Fitting a minibinder to a STAS/SEC14 domain-containing protein

The starting design is a 63-residue minibinder of three helices. It lays the first two against a largely hydrophobic, helical patch of its target, a STAS/SEC14 domain-containing protein from an Anaerolineae bacterium. All structures and effects on binding here are computed from a predicted interface, not measured.

Target sequence: MPYNLKWGNDEQTLLYLTLEGALSWEQLYESMQGMKDWADSVSHPIVTITDVTRADKLPLSNVLKLKPAFAIKSENTRLAIIVGMPSFQQTMVNLFMSLYKQLAGEVPVAFVETIEKAEALAARELVK

Starting binder: MSRSEISPRELRILRRAVRRAKRIARRYGLDGYRLARSVIAFVFAPELDEEDLEELVEELMSA

Here is the predicted structure of the unmutated complex.
């Protein structure tokens, strides 16, 4: 499997999704559906860390293929942290988030460069 | 939803986003129209039907 899900603590408040190697768009959506299913299995708020540092780049011919990924979310995810996303994809998601915030409200996603930064941010978010 | 439900303020926000998308497309060697369409579709699809979406994109790209 080109992805792995695990809880990062016994309290099940930190959920890791790690992508590694080549993924099709369908496998990407499958991984995010899995993450949603795990998130939905608990009733308390969680933070997710999705590490794509070791994933091969997906074809970027149409960024609209990213939209189904934004629809695969759980109500209890307080913040979704993404590690190692390539700069073009980051630029586009930041544009989408900025536009969505101005027109429709908050989108709780953050981009960081390292897993260590992701863990620091998650720790701060979870103590709120 | 229909195109007529989009306010003048929302149109100004969308126009700025389209300009950003066109600059990004030039920087990365991508088709400006397709990228701008994706930005607008991200906000309004599937709520805005295809004809209204294409009309909105043409309006914002022509500005």

Along the binder's first helix, E10 and I13 lie against target L103, A17 against L99, R20 against L95, and I24 against F88, T91 and M92. Binder Y28 and L30 cover target F88. From the second helix, F42 packs against target K67, F70 and F96, and the backbones of F42 and A45 hydrogen-bond to K67. Every replacement is made in the binder and compared with the baseline, the best design so far.

Round 1 makes Y28F/A45D, and predicted affinity rises sharply. Without its hydroxyl, the ring at 28 keeps target F88 and adds T91, while binder I24, L35 and V39 gain contact with target L95. In the loop, D45 loses the backbone hydrogen bond and only grazes target K67, although their charges are complementary. A less polar ring may suit this hydrophobic patch, but neither replacement can be credited alone. Both enter the baseline.

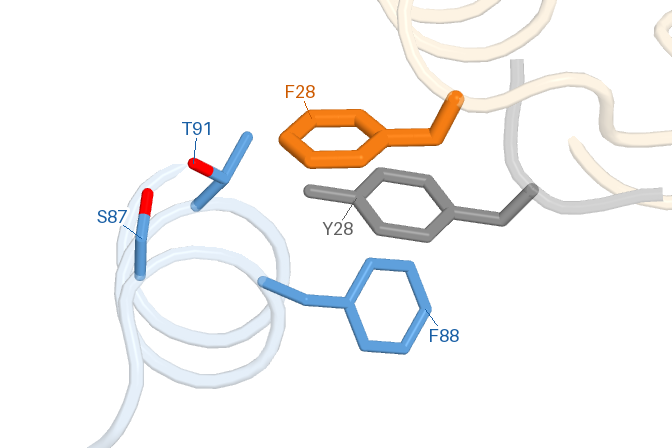
Y28F near target S87, F88 and T91, with the old side chain gray, the new one orange and target residues blue. The close-ups each come from a single predicted structure, whose polar contacts are dashed; only those that persist from model to model count as bonds in the text.

Round 2, E50D, is predicted to destabilize the complex. Neither acid, on the third helix, has a lasting target contact, yet binder I24 and L35 lose target L95, and F28 loses T91. The effect is presumably indirect, perhaps because aspartate favors helices less than glutamate does. E50 stays.

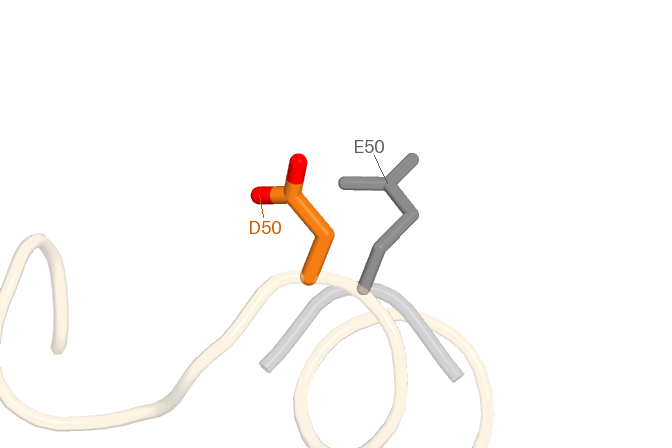
E50D, with no target residue near enough to draw.

With R20T in round 3, predicted affinity falls. Threonine still meets target L95, but binder L35 loses that residue and F42 loses target L99. A short, branched side chain may support this helical face less well than arginine's long one. The baseline keeps R20.

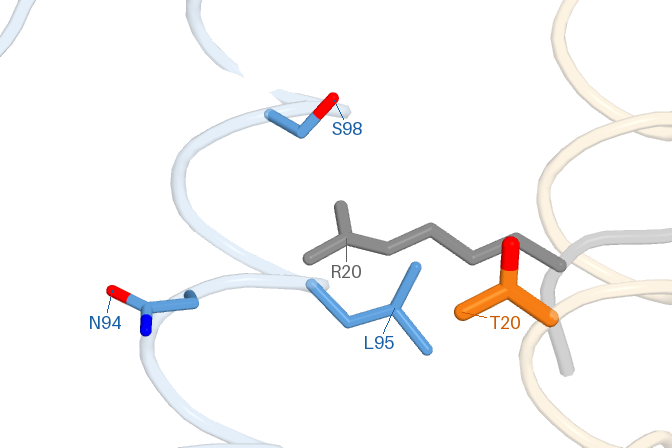
R20T beside target N94, L95 and S98.

Round 4 brings E10N/R27Q, which is predicted to destabilize the complex greatly. Position 10 only brushes target L103 before and after, and position 27 gives up faint contacts with S87 and T91. Farther off, binder F42 loses target L99 and Y100, and L35 loses L95. The small local changes do not explain so large a drop, and the pair is discarded.

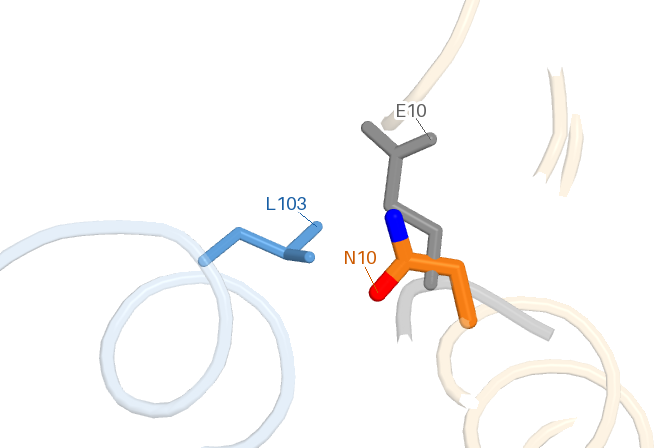
E10N next to target L103.

In round 5, A21G/L30V lowers predicted affinity. Position 21 remains at the fringe of target L95, but the shorter valine in the loop scarcely reaches F88, and binder V39 loses target L95 and F96. Poorer cover of F88 or a more flexible first helix could be responsible. Neither replacement is kept.

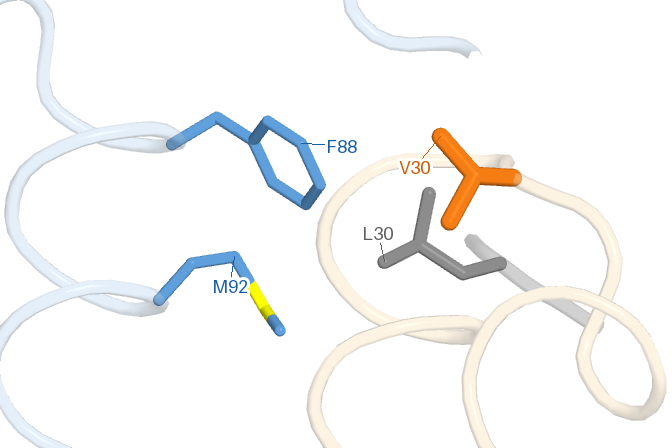
L30V near target F88 and M92.

Round 6 tries V39I, and predicted affinity falls steeply. Isoleucine, on the second helix, retains target L95 and F96 and adds L99. However, binder F42 loses L99, and R9 loses its hydrogen bond to the backbone of target Q102. The extra carbon seems to crowd a site that valine already fills, so V39 remains.

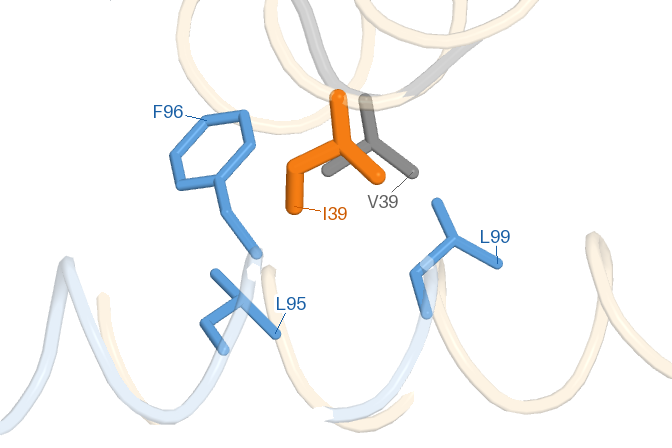
V39I among target L95, F96 and L99.

Round 7, E10N/L14I/L30I, is predicted to stabilize the complex. N10 now packs against target L103, I30 preserves the contact with F88, and position 14 stays off the interface. Binder M1 also reaches target L103, and A17 meets L99. The gain cannot be assigned to one replacement, though it shows that E10N, part of the loss in round 4, is acceptable in other company. All three join the baseline.

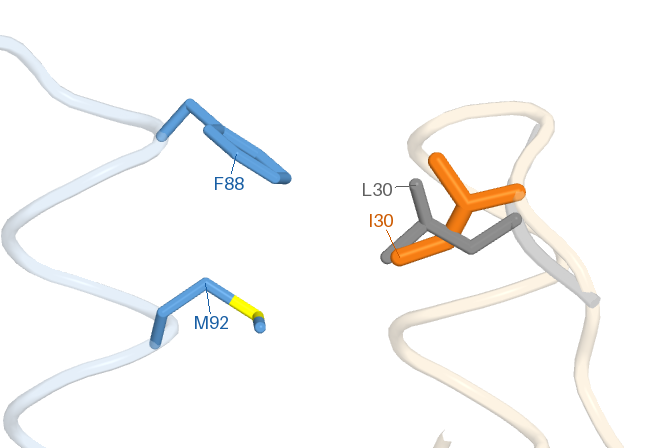
L30I near target F88 and M92.

For A17G in round 8, predicted affinity rises. Alanine packs against target L99, whereas glycine only skims L95 and L99. Binder V39 picks up L99, while M1, N10 and I13 no longer pack on target L103. Glycine usually costs helix stability, but here removing a methyl group may let L99 settle against the second helix. G17 is carried forward.

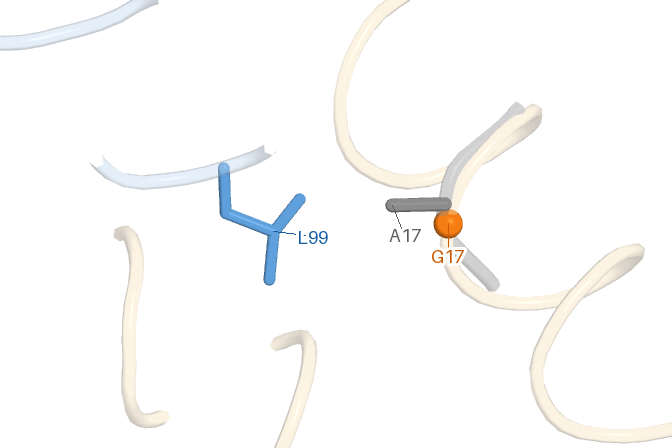
A17G beside target L99.

Round 9 combines R3W/S4R/S62G and is predicted to destabilize the complex severely. These positions lie near the chain ends, with no sustained target contact before or after. Even so, binder L35 loses target L95 and F96, and S38 loses F96, while R34 gains S61 and the D45 backbone bonds to K67. The binder appears to shift, for reasons the contacts leave unclear. The set is dropped.

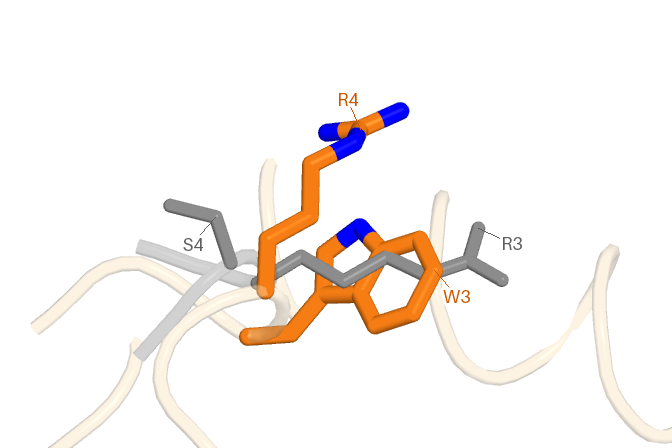
R3W and S4R, with the old binder laid onto the new pose and no target residue close enough to draw.

Round 10, S4R/R16S, leaves predicted affinity about level. Neither position engages the target in either form, which suggests that S4R alone does not account for the previous loss. The baseline is unchanged.

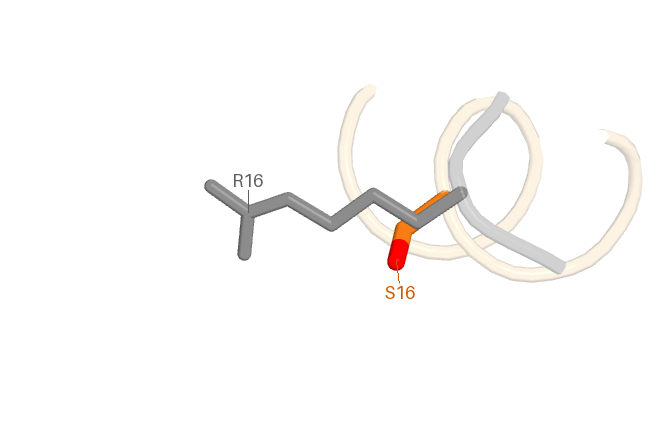
R16S, with no target residue within drawing range.

In round 11, V39I/V43D sends predicted affinity far down. In the baseline, V39 packs against target L95, F96 and L99, and V43 against L103. The variant has no reliable predicted pose, so its contacts cannot be read. Placing a charge against leucine is plausibly costly, but V39I is already unfavorable alone in round 6, leaving aspartate's share unknown. Both valines stay.

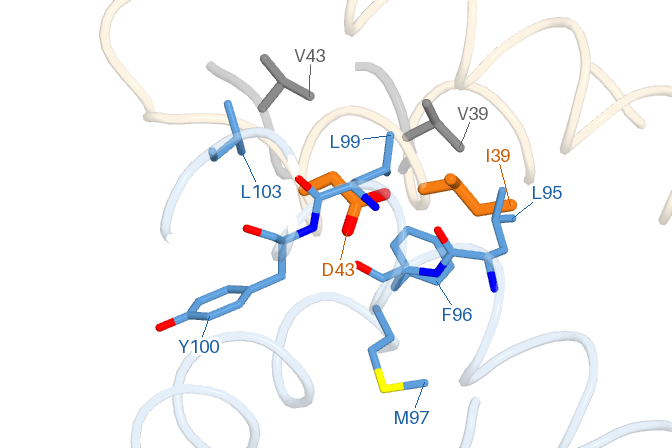
V39I/V43D laid onto the earlier design's pose, with target L95, F96, M97, L99, Y100 and L103.

L53I, in round 12, is predicted to make little difference to the complex. It exchanges similar hydrophobic side chains on the third helix, neither in steady contact with the target, and is not adopted.

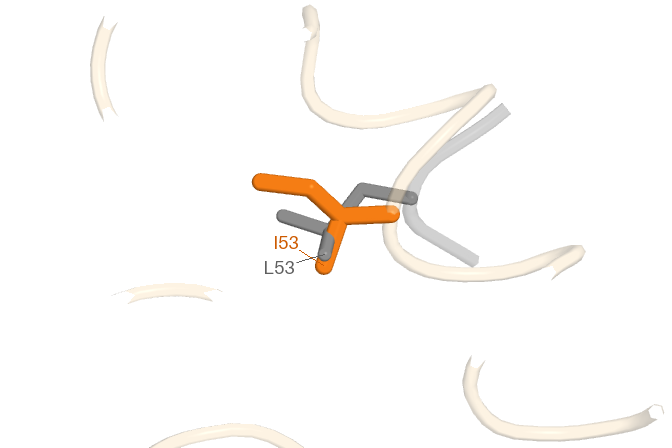
L53I, with no target residue close enough to show.

Round 13 makes E51R, and predicted affinity holds roughly steady. The charge reversal is also on the third helix, where neither side chain has a target partner. E51 is retained.

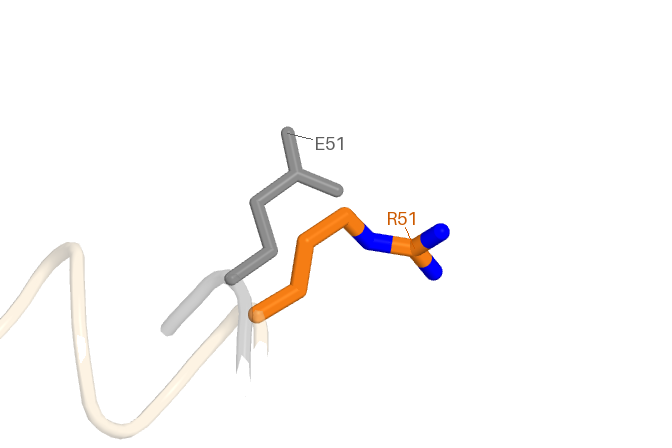
E51R, with no target residue near enough to appear.

Round 14, S4R/I6V/F28Y, is predicted to destabilize the complex. Positions 4 and 6 remain clear of the target. Tyrosine at 28 keeps target F88 and T91 and adds a hydrogen bond to T91. That bond may not repay the cost of taking the hydroxyl out of water. This reading fits round 1, but neither round isolates position 28. The baseline stands.

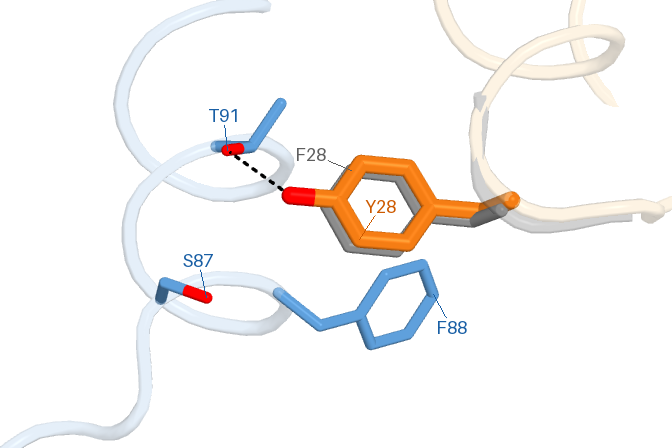
F28Y near target S87, F88 and T91.

With R27N in round 15, predicted affinity is essentially unchanged. Arginine's glancing contacts with target S87 and T91 disappear, suggesting that they contribute little and that their loss alone does not explain round 4. R27 stays.

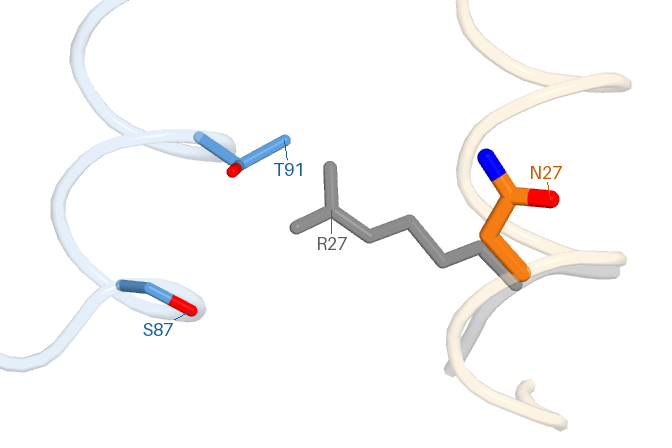
R27N near target S87 and T91.

Round 16, I13L/R34N, is predicted to leave the complex about as stable as before. L13 adds target L99 and L103 to the existing Q102 contact, and binder R20 gains a hydrogen bond to target S98, while N34 loses a faint touch on S61. The added contacts bring no clear net benefit, and the pair is not kept.

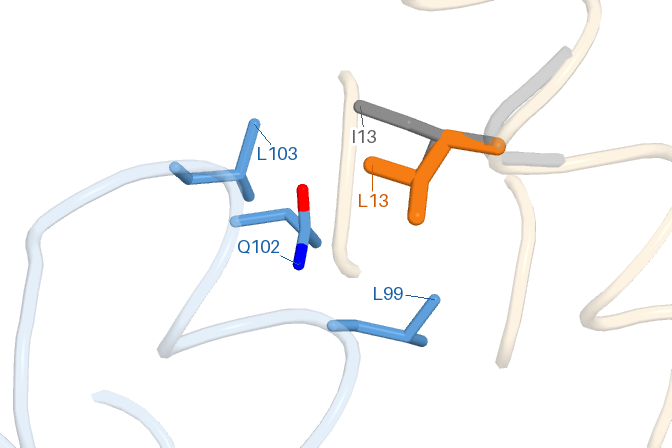
I13L among target L99, Q102 and L103.

The best design overall is the one from round 8. It carries E10N/L14I/A17G/Y28F/L30I/A45D, has a confidently modelled interface, and far exceeds the start in predicted affinity.

Final binder: MSRSEISPRNLRIIRRGVRRAKRIARRFGIDGYRLARSVIAFVFDPELDEEDLEELVEELMSA

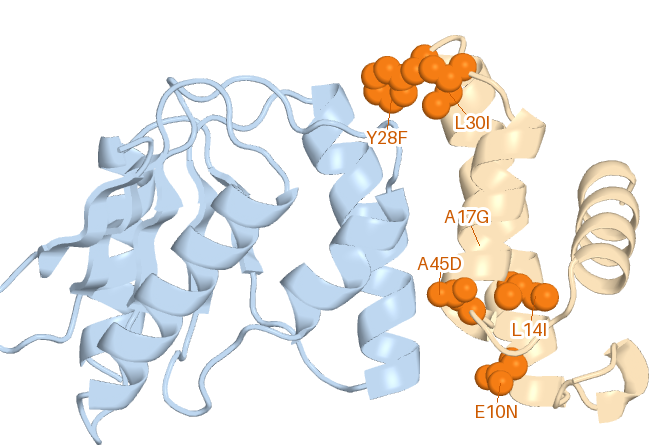
The whole final complex, with the target pale blue, the binder pale orange and side chains that differ from the start as orange spheres.

For this target, the predictions favor closely fitted hydrophobic cover of the helix running from F88 to L103. At its center, binder L35 and V39 pack on target L95 and F96. Binder F42 supplies a large aromatic ring among target L64, K67, F70, F96, L99 and Y100, and its backbone bonds to K67. Target F88 is covered by phenylalanine at binder 28 and leucine or isoleucine at 30. On the first helix, the favored design has a long side chain at 20 and isoleucine at 24 against target L95, with glycine at 17 apparently leaving room for L99. At the far end, binder V43 meets target L103, while I13 and R9 hold Q102.

The predictions argue against isoleucine at 39, threonine at 20 and aspartate at 50, each tested alone. Aspartate at 43, valine at 30 and tyrosine at 28 are suspect only as parts of combinations. Positions 27, 51 and 53 tolerate the single replacements tried there, but distance from the target does not guarantee a harmless change, and an added contact does not guarantee higher predicted affinity.